User: How does this nanobody sit on its target, a MutT/NUDIX-like protein from Actinomycetes?

Target: MARTEYYDDPDAPVPNSVVVAATAAVLDEQGRLLLQQRADNGLWAMPGGVMEMTESLPHAAAREAFEETGYEVEVTGLVGTYTDARHVIAYSNGQVRRQFNVCFRARVVGGGLAVSEESRQVGWFTPEEAAGLEMHHTQRLRVEHAFGQGAPYTG

Starting design: QVQLVESGGGSVQAGGSLRLSCAASGVTRHVNAMGWFRQAPGKQREFVAAIQRIDGRTYYADSVKGRFTITRDNAKNTMYLQMDSLKPEDTAVYYCNADAEFAGDFPEDYWGQGTQVTVSS

A model of the two together, with the target as the first chain:
Amino acid sequence: MARTEYYDDPDAPVPNSVVVAATAAVLDEQGRLLLQQRADNGLWAMPGGVMEMTESLPHAAAREAFEETGYEVEVTGLVGTYTDARHVIAYSNGQVRRQFNVCFRARVVGGGLAVSEESRQVGWFTPEEAAGLEMHHTQRLRVEHAFGQGAPYTG
Amino acid sequence: QVQLVESGGGSVQAGGSLRLSCAASGVTRHVNAMGWFRQAPGKQREFVAAIQRIDGRTYYADSVKGRFTITRDNAKNTMYLQMDSLKPEDTAVYYCNADAEFAGDFPEDYWGQGTQVTVSS
């Protein structure tokens, strides 16, 4: 569907739908974060995707981590909520979508690296290494919060 | 990394029917919506119909409501457009479209190469 992305744009159309998605901030014992390089555009991101009709958001985060990286993970907490009204996606069929993302903290409990066809590569990154990677601005924000030590972000 | 292949185009007389197919391959599990657009000679590409993956909700341009029906076979990753009561003004190249959303926040669009539909009076 043809679409236009708006961020902080006063000309953005009025939203009329919400897409619900989850992100998994999977950290190892060394404080490194699991990231994948998307095959379609080369940008780096945490595992994640849209919540299916029959699952919870924590389940979606764990499922996406497994499907995208091969790691089985356990959700251990909340990194933050991301419902920024400035981010709007308009589709040619009249839908105007807002993103609704919840980022969970998680740890590996099983499985092992299996790079899916969705990724060029998957790796574990320190905060310094991750700062050098190319990311969509929404991913950059969540990654910065995932390395943080404070209360969950309330966005 | 999502590939779309249209089929089912052709020539038909006014009042006739055609069924278009769009087969999706590659990383299809992140596809949020699929749809059809069309472009007649000398005109801009226009929206025809779309179907959402998550809830199956459908959308139609006013010019085709009641005549066209979009469906999706999730097992085959194939979308169909049943076109009934065809009119000469439905003549166009029809394009399959999909949007995919990885990590839940940065969608990409994918397009097929198009299939010709010709409706003669």
């Amino acid at each position: 569907m043809a679409r236009t992305e708006y961020y902080d744009d006063p000309d953005a159309p009025v939203p009329n739908s919400v897409v619900v998605a989850a992100t998994a901030a999977v950290l190892d014992e060394q404080g490194r974060l699991l990231l994948q390089q998307r095959a379609d555009n080369g940008l780096w991101a945490m595992p994640g995707g849209v919540m299916e009709m029959t699952e919870s958001l924590p389940h979606a985060a764990a499922r996406e981590a497994f499907e995208e990286t091969g790691y089985e993970v356990e959700v251990t907490g909340l990194v933050g909520t991301y419902t920024d009204a400035r981010h709007v996606i308009a589709y040619s069929n009249g839908q105007v979508r807002r993103q609704f993302n919840v980022c969970f903290r998680a740890r590996v409990v099983g499985g092992g690296l299996a790079v899916s066809e969705e990724s060029r590569q998957v790796g574990w990154f320190t905060p310094e290494e991750a700062a050098g990677l190319e990311m969509h601005h929404t991913q950059r924000l969540r990654v910065e919060h995932a390395f943080g030590q404070g209360a969950p972000y309330t966005g | 990394q999502v590939q779309l292949v249209e089929s089912g185009g052709g020539s038909v007389q006014a009042g006739g029917s055609l069924r278009l197919s769009c087969a999706a391959s590659g990383v299809t599990r992140h596809v949020n919506a699929m749809g059809w657009f069309r472009q007649a000679p000398g005109k801009q590409r226009e929206f025809v119909a779309a179907i959402q993956r998550i809830d199956g909700r459908t959308y139609y341009a006013d010019s085709v409501k009641g005549r066209f029906t979009i469906t999706r076979d999730n097992a085959k990753n194939t979308m169909y457009l049943q076109m009934d009561s065809l009119k000469p003004e439905d003549t166009a190249v029809y394009y399959c479209n999909a949007d995919a959303e990885f990590a839940g926040d940065f969608p990409e669009d994918y397009w097929g190469q198009g299939t010709q539909v010709t409706v003669s009076s």

Model: CDR1 faces an acidic patch, where binder R29 pairs with target E64, E67, E68 and E118. CDR2 meets target V50, E52, M53 and Q95, while CDR3 reaches target R38, G48 and R97. Numbering is sequential along each chain, with no antibody scheme. All structures and outcomes here are model predictions, plausible but unconfirmed by experiment.

User: Take the best design so far as the reference. What about swapping binder Y to R at position 59 and P to V at position 107?

Model: Y59 rests on target N93 and Q95, and P107 on target R3. The variant outperforms the start in silico and becomes the reference. R59 hydrogen-bonds to the target's N93 backbone, while V107 touches target R38 and adds a backbone bond to Y91. Replacing proline frees a backbone amide, which may help, though either swap could be responsible.

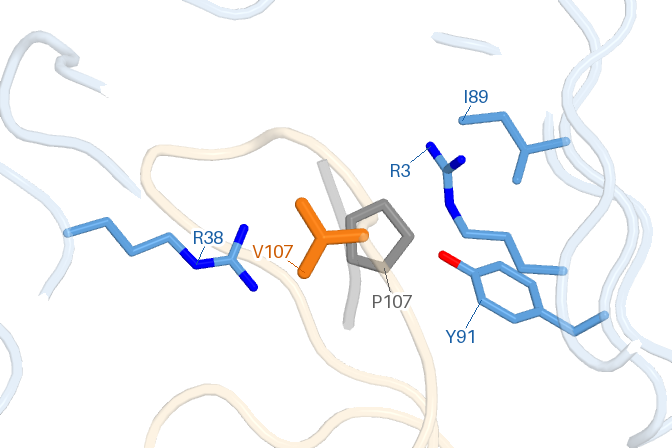
P to V at position 107, with the old side chain gray, the new one orange and target R3, R38, I89 and Y91 blue. Each close-up shows one of several predicted models, with close polar atoms joined by dashes; some don't hold up in repeat predictions, and the text doesn't count them.

User: And H to R at position 30, with E to T at position 101?

Model: H30 hydrogen-bonds to target E68 and E118; E101 lies against target G49 and V50, near E64. This variant ties in silico, so the reference stays. R30 forms salt bridges with target E64, E68 and E118, and T101 keeps target V50. Lost bonds to target T138 and Q139 may offset the better charge match.

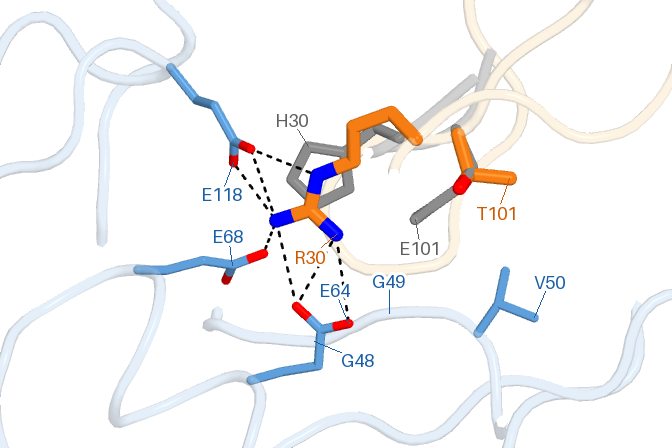
H to R at position 30 and E to T at position 101, with target V50, E64, E68 and E118.

User: What if H to R at position 30 comes with N to F at position 32?

Model: H30 bonds to those same glutamates, and N32 only grazes target V19 and R97. The pair outperforms the reference in silico and is carried forward. R30 pairs with target D40, while F32 settles against target V19 and V50. Covering these valines with a hydrophobic ring plausibly helps, though that swap is never made alone.

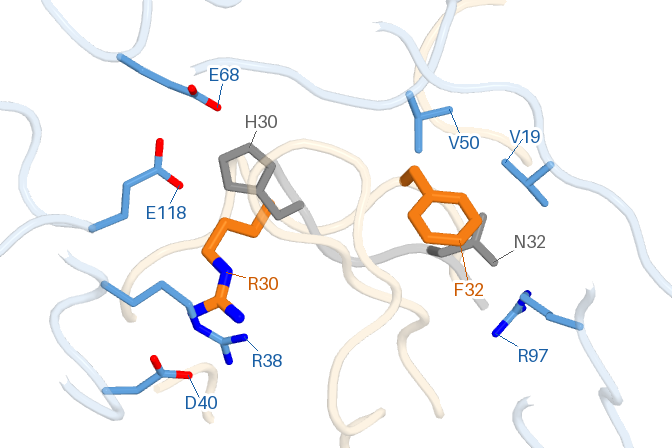
H to R at position 30 and N to F at position 32, with target V19, D40, V50 and E118.

User: How about D to A at position 55 and N to S at position 97?

Model: D55 touches target M53, and N97 hydrogen-bonds to target N93. In silico, the variant underperforms badly. A55 keeps its contact, but the shorter S97 loses the bond, a possible cause.

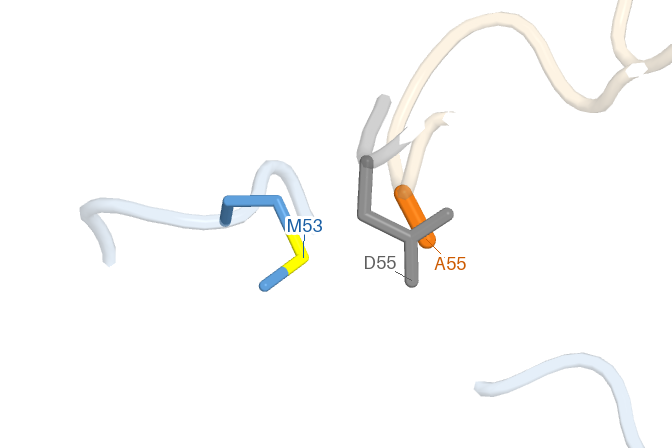
D to A at position 55 beside target M53, with the old binder overlaid on the new pose.

User: And F to Q at position 32, with I to T at position 54?

Model: F32 covers target V19 and V50; I54 meets target E52 and M53. This combination underperforms in silico. Of those target residues, Q32 retains only V50 and T54 only M53, suggesting that polar replacements cover this largely greasy surface less well.

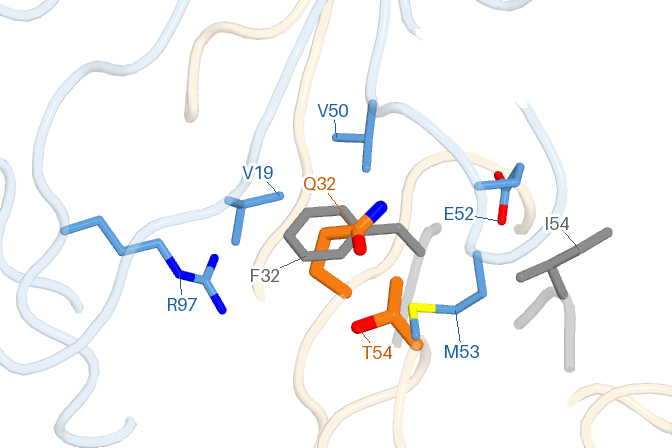
F to Q at position 32 and I to T at position 54, with target V19, V50, E52 and M53.

User: What about V to H at position 107 and D to F at position 109?

Model: V107 contacts target R38 and Y91, and D109 hydrogen-bonds to target N93. The variant underperforms by a wide margin in silico. H107 turns to target Y91 and R97, and F109 lies against target Y91 and N93. Binder positions 97, 99 and 109 all stop bonding to that asparagine, so the rings may disrupt a polar network.

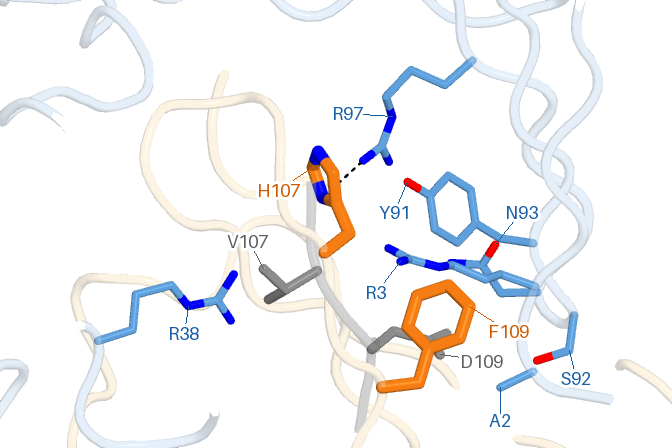
V to H at position 107 and D to F at position 109, with target R38, Y91, N93 and R97.

User: And R to Y at position 30, with V to L at position 107?

Model: R30 pairs with target D40, while V107's backbone bonds to target Y91. These swaps underperform in silico. Y30 still touches target E118, and L107's backbone bonds to target R3 instead. Giving up a positive charge amid acidic residues may be the cost.

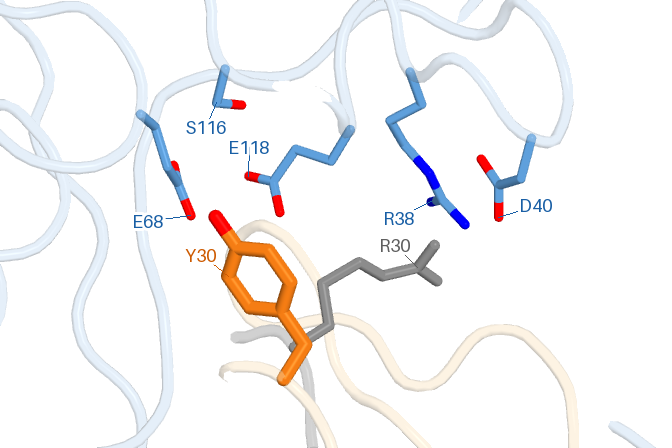
R to Y at position 30, with target R38, D40 and E118.

User: How do R to N at position 59 and D to S at position 99 fare?

Model: R59 now just brushes target Q95, and D99 forms a salt bridge with target R97. Together they underperform in silico. N59 finds no lasting partner, while S99 contacts target Y91 and N93 but lacks the charge for that bridge, which probably matters.

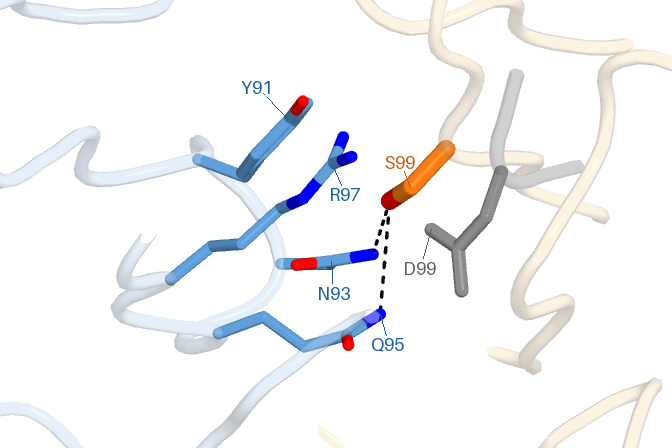
D to S at position 99, with target Y91, N93 and R97.

User: And R to F at position 59, with E to Q at position 108?

Model: R59 skims target Q95, as E108 does target A2, R3 and Y91. The variant greatly outperforms the reference in silico and replaces it. The binder shifts: F59 rests on target N16 and Q95, framework F37 and F47 gain contacts along target S92 to G94, and Q108 has no consistent partner. Broader aromatic packing may explain the gain, though removing a charge could contribute.

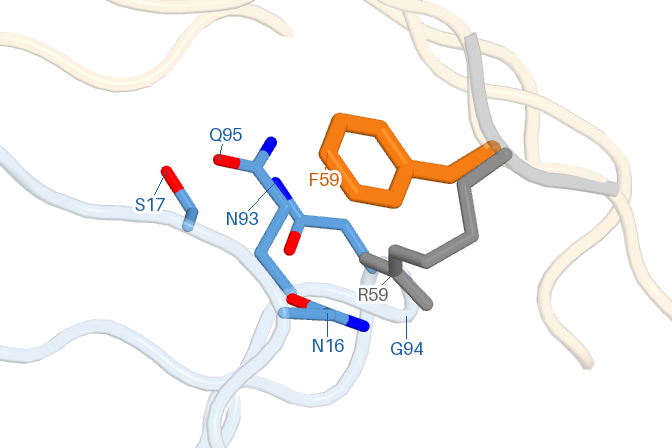
R to F at position 59 near target N16, G94 and Q95, with the old binder overlaid on the new pose.

User: What about Q to E at position 52 and F to K at position 102?

Model: Q52 hydrogen-bonds to target S17 and Q95; F102 nestles among target Q36, R38, E68 and E118. In silico, this pair underperforms heavily. The binder moves, E52 keeps only target Q95, and K102 pairs with target D40. That salt bridge apparently cannot repay the lost packing and hydrogen bond.

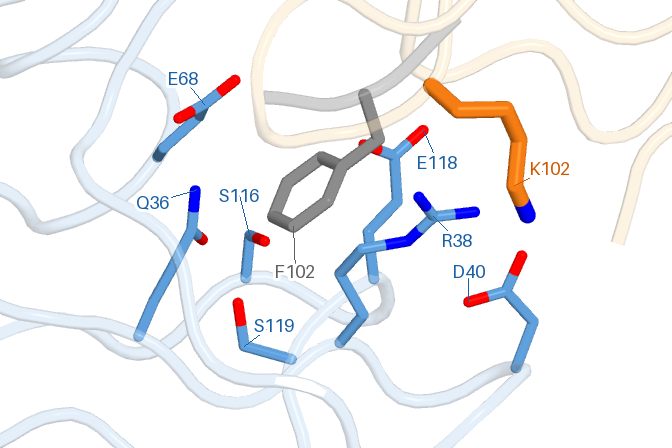
F to K at position 102, with target Q36, R38, D40 and E118.

User: And F to Y at position 59, with F to Y at position 102?

Model: F59 lies on target N16 and Q95, and F102 occupies that same pocket. The variant underperforms sharply in silico. Y59 loses target N16, while Y102 trades target Q36 and E68 for D40. One or both sites may accommodate a hydroxyl poorly.

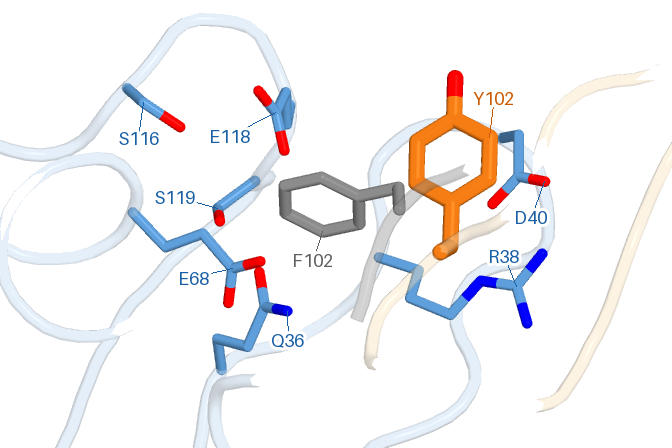
F to Y at position 102, with target Q36, R38, D40 and E68.

User: How about F to L at position 59 and A to L at position 103?

Model: F59 meets target N16 and Q95; A103's backbone bonds to target G48 and E68. The leucines greatly underperform in silico. L59 hardly reaches the target, and L103 presses on target R38, P47 and G48 without those bonds. Lost ring contact and a crowded loop are both plausible causes.

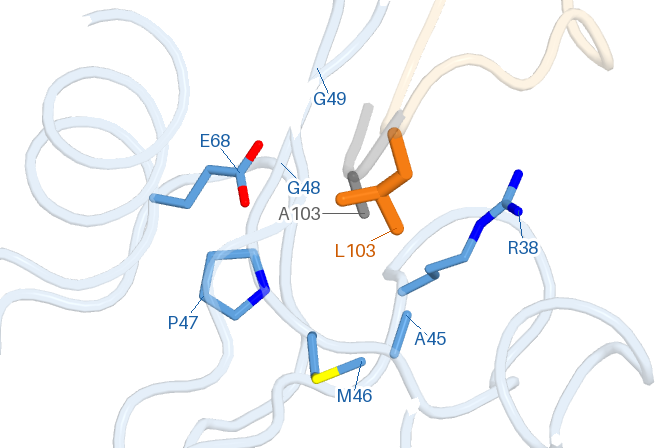
A to L at position 103, with target R38, P47, G48 and E68.

User: And D to G at position 99, with V to N at position 107?

Model: D99 touches target M1 and pairs with R97; V107 leans on target R38 and D40. In silico, the result underperforms severely. G99 loses the salt bridge, and N107 keeps only target D40. Glycine may also loosen CDR3.

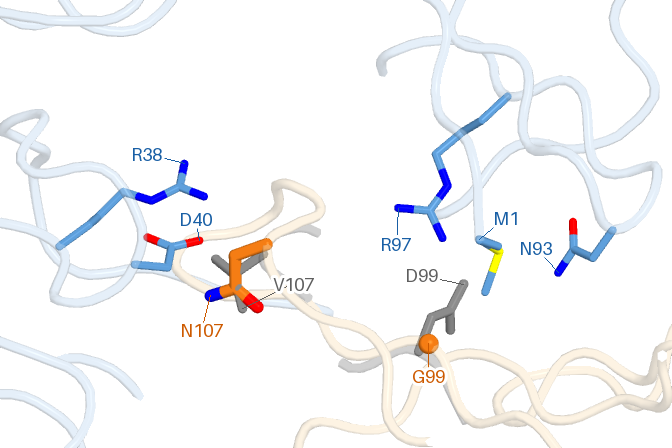
D to G at position 99 and V to N at position 107, with target M1, R38, D40 and R97.

User: What about F to L at position 106 and D to W at position 109?

Model: F106 spans target V19, V50, Y91 and R97, and D109 bonds to the target's M1 backbone. This variant underperforms in silico. L106 merely grazes target R3, and W109's contacts with target M1, Y91 and N93 seem insufficient compensation.

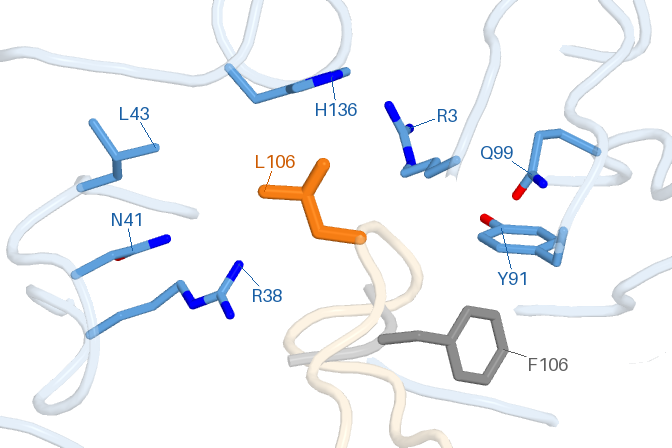
F to L at position 106, with target R3, R38 and Y91.

User: And R to Y at position 57, with D to W at position 99?

Model: R57 bonds to the target's N16 backbone, and D99 pairs with target R97. The variant underperforms drastically in silico. Its placement is too uncertain for contacts to explain why.

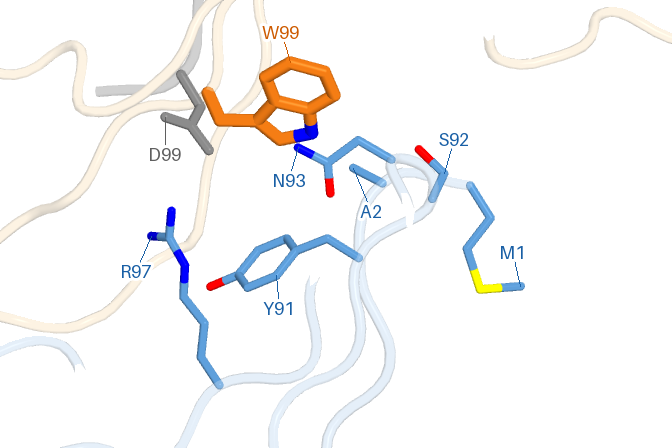
D to W at position 99, with target M1, Y91, N93 and R97.

User: How about A to P at position 50 and F to L at position 59?

Model: A50 lightly brushes target N93 and Q95; F59 rests on target N16 and Q95. These swaps underperform by a large margin in silico. Neither new residue holds a contact, and the binder shifts, losing framework packing along target S92 to G94. Proline may distort its strand, and leucine may reach less far than the ring.

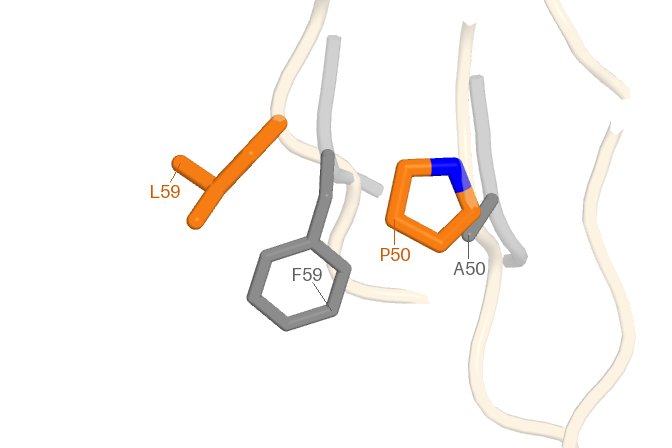
A to P at position 50 and F to L at position 59, with the old binder overlaid on the new pose and no target residue near enough to draw.

User: Which design is best overall?

Model: The one carrying R30, F32, F59, V107 and Q108, which far outperforms the start in silico and has a confidently predicted interface.

Final design: QVQLVESGGGSVQAGGSLRLSCAASGVTRRVFAMGWFRQAPGKQREFVAAIQRIDGRTFYADSVKGRFTITRDNAKNTMYLQMDSLKPEDTAVYYCNADAEFAGDFVQDYWGQGTQVTVSS

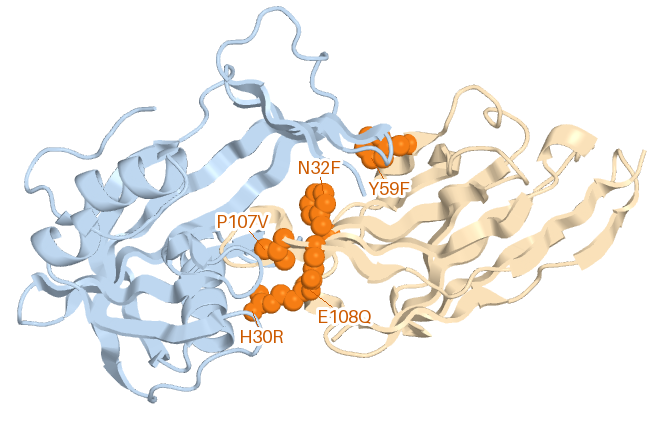
The whole final complex, with the target pale blue, the binder pale orange and side chains that differ from the start as orange spheres.

User: What does this target want from a binder?

Model: Because the swaps come in pairs, individual preferences are inferences. The predictions favor phenylalanine at binder positions 32 and 106 over target V19 and V50, at 59 against target N16 and Q95, and at 102 among target Q36, R38, E68 and E118. They also favor complementary charges, with binder R30 facing the acidic patch and D99 facing target R97. Compact A103 and V107 suit CDR3, while Q52 supplies hydrogen bonds in CDR2.

They argue against removing the charge at 30 or 99, shortening binder N97, enlarging 103, 107 or 109, putting proline at 50, or replacing those phenylalanines, even with leucine or tyrosine.